# A nanobody against a Salmonella regulator, residue by residue

The starting design is a 118-residue nanobody that rests two of its loops and part of its framework on a largely helical patch of a regulator protein from Salmonella enterica.

Target sequence: MKESYIKIMSFLLKNKENKLAPAQTREIADAAGLSIYQARQHLEYLCAAGLVRKISSGRGRSACWRLIC

Starting nanobody: QVQLVETGGGLVQAGGSLRLSCATSGFTFSTASLGWYRQAPGKERELVASIFDGGSTIYADSVKGRFTISRDNAKNTISLEMNSLKPDDTAVYYCNIFLDGPKPYVNWGQGTQVTVSS

Backbone model:
């Protein structure tokens, strides 16, 4: 669990610093070496903690994520 | 009860240094992930650096090579050594904790002002 948080946080930090669009769950899962299900569970947990924000992609389907500020 | 108290802020000239400290109590420090965030006027709060319970660190690119986060498990403190300060580093700096449990727990300090003048 802890290493997965580091990987997710590191990926999202780099994503924000490179001014990329908010990351999709699949992208985060791939970067963290997680299944999409595991990545969503971790991201929902971090979102409930207030460390990550869930953002709509505007397509009404896939959740996107960004570090909370 | 969990407490986080930041100290060490102040006014410093560009190129100067400051060391922020965050005194913590009310939780098992060795299991916490801790971080420093900052918020400048009119901007979002942003992650500056985090240190995880295993000692791994991450840094924002804007502070790499200039800032160092450290933790002292014996004193239940984290520190942020800030060198080569720039006016763009001016912000309120907050420490926080993250406890990994059945429900996530995050708490924030009150913040300490850092002002870097040219």
């Amino acid at each position: 669990m802890k290493e997965s948080y580091i990987k997710i946080m590191s990926f999202l930090l780099k994503n924000k610093e490179n001014k990329l669009a908010p990351a999709q769950t699949r992208e985060i899962a791939d970067a963290a070496g997680l299944s999409i299900y595991q990545a969503r569970q971790h991201l929902e947990y971090l979102c409930a903690a207030g460390l990550v924000r869930k953002i709509s992609s505007g397509r009404g389907r896939s959740a996107c994520w960004r570090l909370i500020c | 009860q969990v407490q986080l108290v930041e100290t060490g802020g102040g006014l410093v000239q560009a190129g100067g240094s400051l060391r922020l400290s965050c005194a913590t109590s009310g939780f098992t420090f060795s299991t916490a992930s801790l971080g420093w965030y900052r918020q400048a006027p009119g901007k979002e709060r942003e992650l500056v650096a985090s240190i995880f319970d295993g000692g791994s660190t991450i840094y924002a690119d804007s502070v790499k090579g200039r800032f160092t986060i450290s933790r002292d498990n014996a004193k239940n403190t984290i520190s942020l050594e800030m060198n080569s300060l720039k006016p763009d580093d001016t912000a309120v700096y907050y420490c926080n904790i993250f406890l990994d449990g059945p429900k996530p727990y995050v708490n924030w300090g009150q913040g300490t002002q850092v002002t870097v003048s040219s």

Numbering runs sequentially along each chain, with no antibody scheme. In CDR3, Phe98, Pro104 and Val106 cover a hydrophobic surface around the target's Tyr45, Ala49 and Leu51. In CDR2, Phe52 and Ile58 meet the target's Ile6 and Met9, while framework Leu47 lies against its Leu13 and Leu67.

All structures and binding effects here are computed, not measured. Each variant is built on, and compared with, the best design so far, called the incumbent. Substitutions are always in the nanobody.

## The edges of CDR2 and CDR3

Is the S56R plus D100E variant a predicted upgrade or downgrade for binding?

Result: An upgrade. Ser56 only grazes the target's Ile6, whereas the longer, positive Arg56 lies against it and forms a salt bridge with target Glu3. Glu100 trades the aspartate's hydrogen bond to target Tyr45 for contact with target Tyr5. Either change could be responsible, and both carry forward.

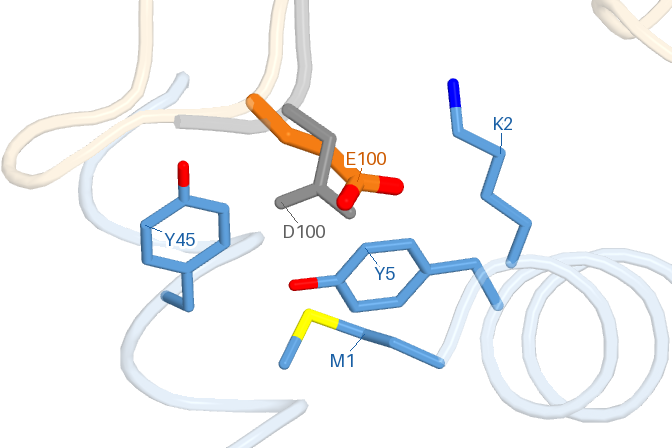
D100E, with the old side chain in gray, the new one in orange, and target Met1, Lys2, Tyr5 and Tyr45 in blue. Only one of the repeated predictions is pictured each time, with dashes for its possible hydrogen bonds; a bond that most other predictions lack is treated as absent in the text.

What's the computed verdict on Y105T?

Result: Favourable, with improved binding. Tyr105 in CDR3 has no steady target contact, and Thr105 merely brushes target Ala49. Neighbouring Val106, however, gains a backbone-to-backbone hydrogen bond with that alanine, while Glu100 leaves target Tyr5. Threonine suits extended backbones and may help the loop settle. It joins the incumbent.

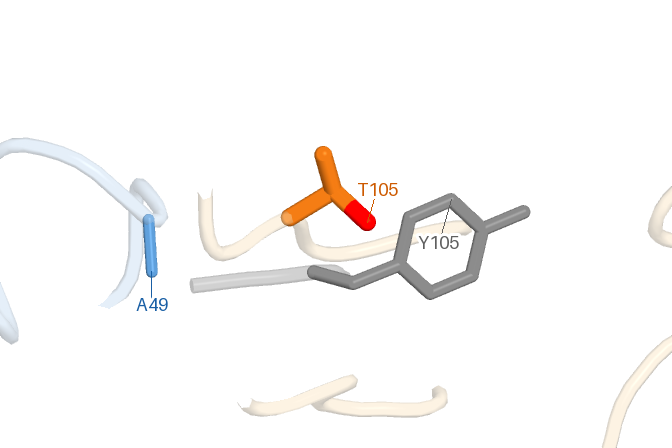
Y105T beside target Ala49.

## Around the target's N-terminus and Tyr45

True or false: F52N with F98V is predicted to weaken binding.

Result: True, and greatly. In the incumbent, Phe52 covers target Met1 and Ile6, and Phe98 spans target Met1, Tyr45, Ala49 and Leu51. With both rings replaced by smaller side chains, the nanobody cannot be placed reliably. Lost hydrophobic coverage is a likely cause.

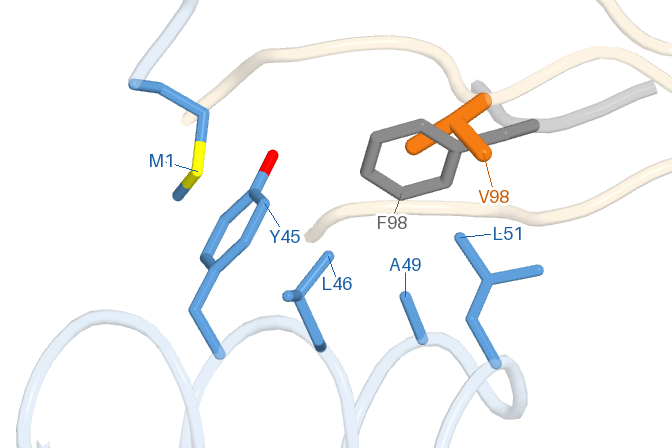
F98V with target Met1, Tyr45, Leu46, Ala49 and Leu51.

How do R56S and E100D affect the computed favourability of binding?

Result: It drops sharply. This reversal of the first variant removes the salt bridge to target Glu3. Glu100, which now hydrogen-bonds to the backbone of target Met1, gives way to a shorter aspartate that bonds to target Tyr45 instead. Val106 also loses its hold on target Ala49.

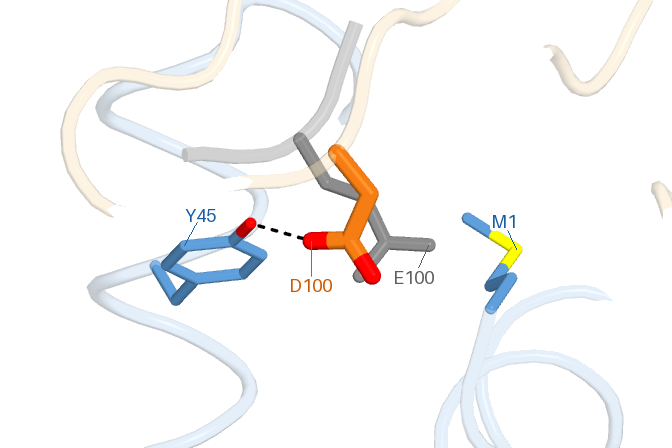
E100D with target Met1 and Tyr45.

Suppose F52V and Y59G were present. Would the modelled binding be poorer?

Result: Yes, far poorer. Valine offers target Met1 and Ile6 less surface than phenylalanine. Tyr59 makes only glancing contact with target Leu13, but glycine there could loosen the CDR2 strand. No dependable binding arrangement emerges, so both explanations are tentative.

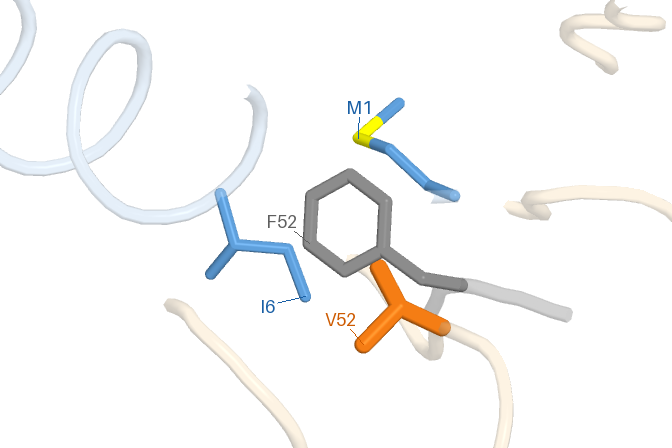
F52V with target Met1 and Ile6.

Does the F52A plus G101L variant show enhanced predicted affinity over the incumbent?

Result: No, greatly diminished. Ala52 keeps contact with target Ile6 but not Met1, and Leu101 loses the backbone hydrogen bond that glycine makes to target Tyr45. New contacts from Ser33 and Ser50 to target Tyr5 evidently fail to compensate.

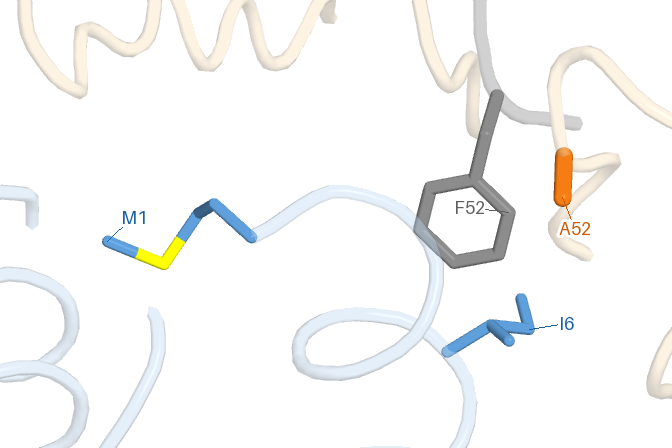
F52A with target Met1 and Ile6.

## CDR1 and its neighbours

Would S33D count as an upgrade or a downgrade in modelled binding?

Result: A downgrade. Ser33 in CDR1 just skims target Met1, while Asp33 forms a salt bridge with target Lys2 and touches Tyr5. Glu100 pairs with that lysine too, but Phe52, Asp53 and Phe98 all lose target Met1. The new charge pairs seem worth less than the contacts they displace.

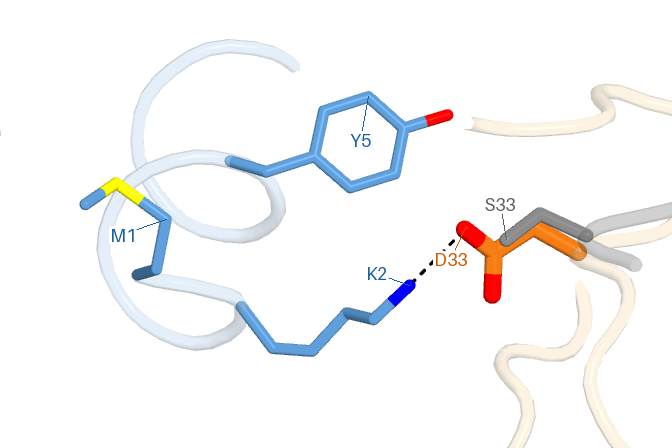
S33D with target Met1, Lys2 and Tyr5.

What's the predicted verdict on D53N with E100D?

Result: Unfavourable, with weaker binding. Asn53 in CDR2 preserves the aspartate's hydrogen bond to the backbone of target Met1. Asp100 again swaps Met1 for target Tyr45, which makes the shortened side chain the likelier culprit.

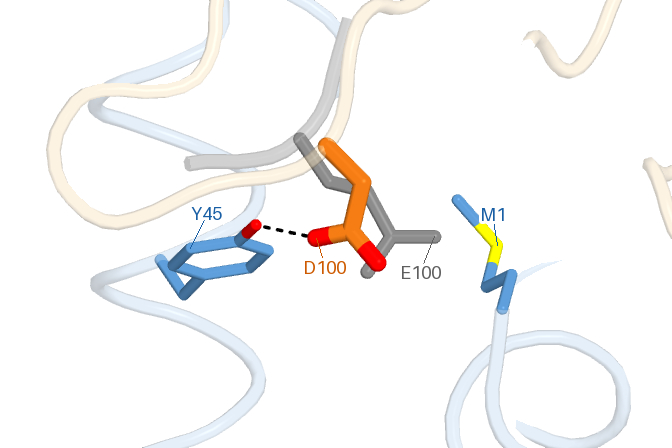
E100D with target Met1 and Tyr45.

True or false: S33I with F52I lowers the computed affinity.

Result: True, it falls. Ile33 touches target Lys2 and Tyr5, while Ile52 keeps target Ile6 but exchanges Met1 for Lys2 and Glu3. Farther away, framework Glu44 and Arg45 lose their bonds to target Lys16, and Leu47 leaves target Leu13. The branched side chains may shift how the whole nanobody sits.

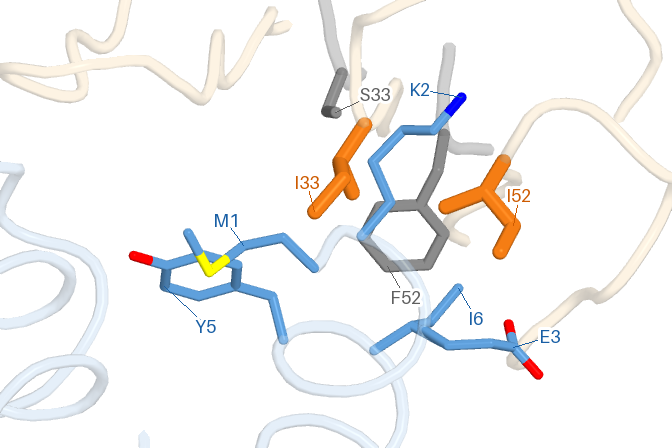
F52I and S33I with target Met1, Lys2, Glu3, Tyr5 and Ile6.

## The CDR2 loop

What do F52Y and L99Q do to the predicted favourability of binding?

Result: It goes up. Tyr52 retains an aromatic ring against target Met1 and Ile6, and neither leucine nor glutamine at CDR3 position 99 steadily touches the target. The contacts do not explain the gain. Both substitutions enter the incumbent.

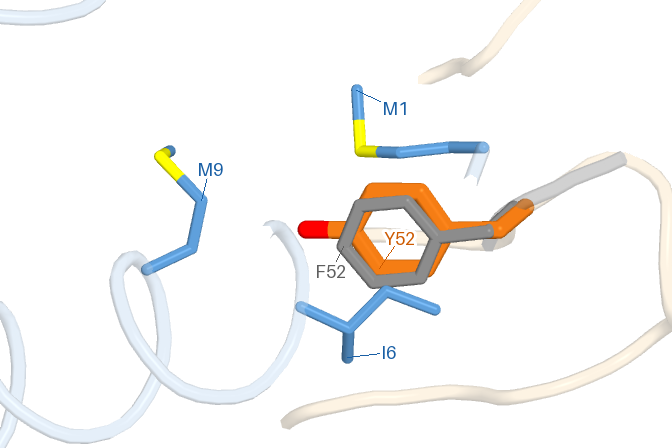
F52Y with target Met1, Ile6 and Met9.

Suppose the nanobody carried D53N and G54N. Would it be expected to bind more poorly?

Result: No, better. Asn53 maintains the hydrogen bond to the backbone of target Met1, and Asn54 adds another where glycine had no lasting contact. Neutral amides plausibly suit this exposed backbone near the target's acidic Glu3. Both are kept. That D53N can be part of a gain also strengthens the suspicion against Asp100.

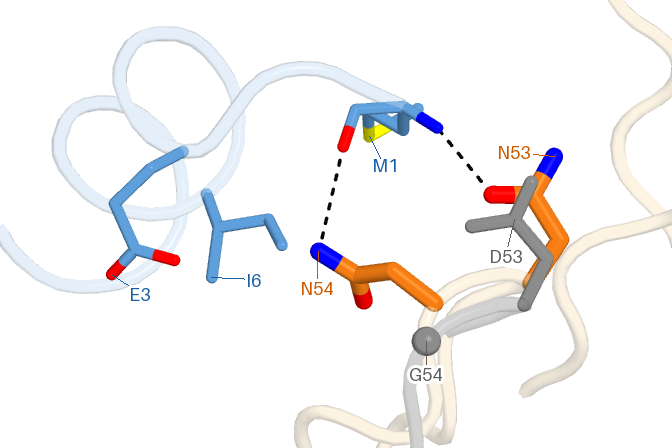
D53N and G54N with target Met1, Glu3 and Ile6.

## The CDR3 loop

Do F98M and E100F enhance modelled affinity relative to the incumbent?

Result: No, it is much diminished, and the nanobody's placement becomes uncertain. Flexible methionine replaces the ring that spans target Met1, Tyr45, Ala49 and Leu51, while a phenylalanine side chain cannot reproduce Glu100's hydrogen bond to Met1. Either loss could matter.

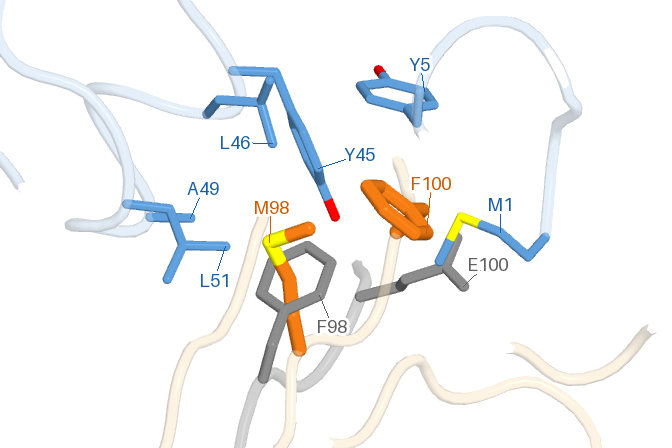
F98M and E100F with target Met1, Tyr5, Tyr45, Leu46, Ala49 and Leu51.

For predicted binding, is P104Y an upgrade or a downgrade?

Result: A large downgrade. Pro104 nestles against target Tyr45 and Ala49, whereas the tyrosine variant yields no trustworthy complex. The bigger ring may not fit, or CDR3 may need proline's rigidity.

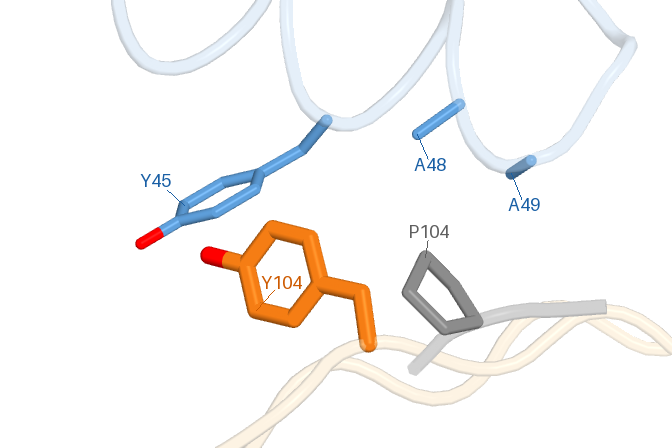
P104Y with target Tyr45, Ala48 and Ala49.

What's the modelled verdict on S33G with G101T?

Result: Strongly unfavourable, with much weaker binding. Position 33 remains marginal to target Met1, but Thr101, like leucine earlier, loses the backbone hydrogen bond to target Tyr45. Asn54 also moves from target Met1 to Glu3. The loop may need a shape that glycine adopts most easily, though neither change at 101 is tested alone.

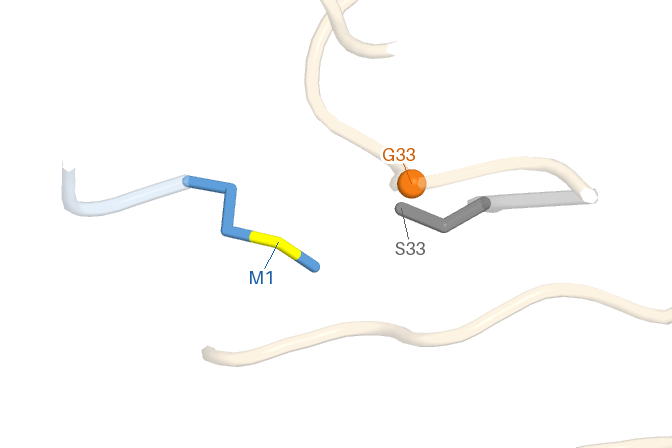
S33G beside target Met1.

## The loops around target Met1

True or false: Y52F with E100D gives weaker predicted binding.

Result: True, far weaker. Phe52 touches target Met1 and Ile6 as tyrosine does, but Asp100 once more bonds to target Tyr45 instead of Met1. Asn54 and Val106 also lose their hydrogen bonds to the target's backbone. Every variant restoring Asp100 has fared worse, although always alongside another substitution.

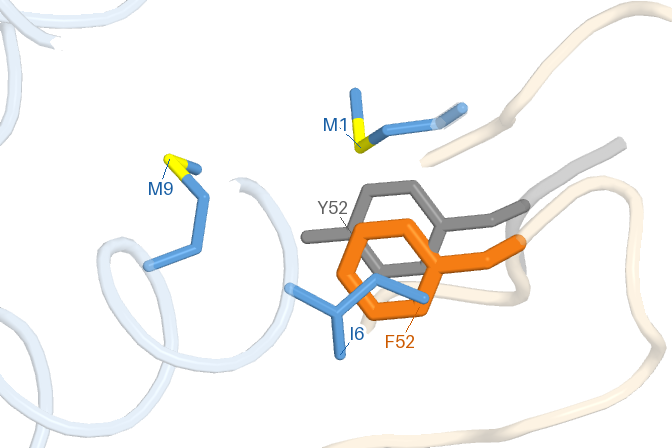
Y52F with target Met1, Ile6 and Met9.

How is the computed favourability of binding affected by Y52N?

Result: It goes down. Asn52 still touches target Met1 and Ile6 and even hydrogen-bonds to the Met1 backbone. However, Asn54 loses its own bond there, and Ile58 slides from target Met9 and Ser10 to Ile6. The aromatic ring probably helps hold CDR2 in position.

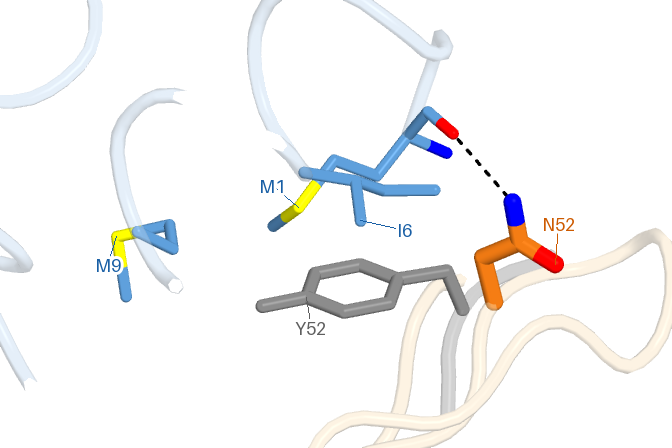
Y52N with target Met1, Ile6 and Met9.

## What this target wants

The best design overall carries F52Y, D53N, G54N, S56R, L99Q, D100E and Y105T. It is predicted to bind far better than the start, with a confidently modelled interface.

Final nanobody: QVQLVETGGGLVQAGGSLRLSCATSGFTFSTASLGWYRQAPGKERELVASIYNNGRTIYADSVKGRFTISRDNAKNTISLEMNSLKPDDTAVYYCNIFQEGPKPTVNWGQGTQVTVSS

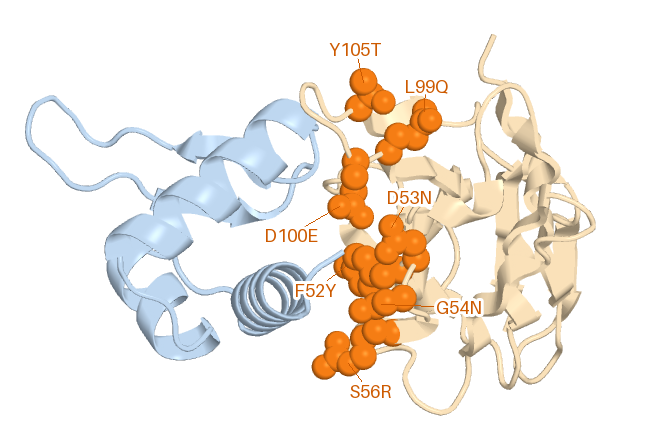
The final complex, with the target in pale blue, the nanobody in pale orange, and side chains that differ from the start as orange spheres.

The predictions favour enclosing the target's N-terminus with both rings and polar groups. Tyr52 covers target Met1 and Ile6, while Asn53, Asn54 and Glu100 hydrogen-bond to the Met1 backbone. A long, positive side chain at 56 reaches target Glu3.

Around target Tyr45 and Ala49, they favour aromatic Phe98, glycine at 101, compact Pro104, and threonine at 105 beside Val106's backbone bond. Framework Glu44, Arg45, Leu47 and Trp108 complete the interface along the target's C-terminal residues, though none is varied here. Many preferences rest on paired substitutions, so individual contributions remain uncertain.

The predictions argue against non-aromatic residues at 52 or 98, aspartate at 100, added bulk at 101 or 104, and new contacts with target Lys2 that come at the expense of Met1.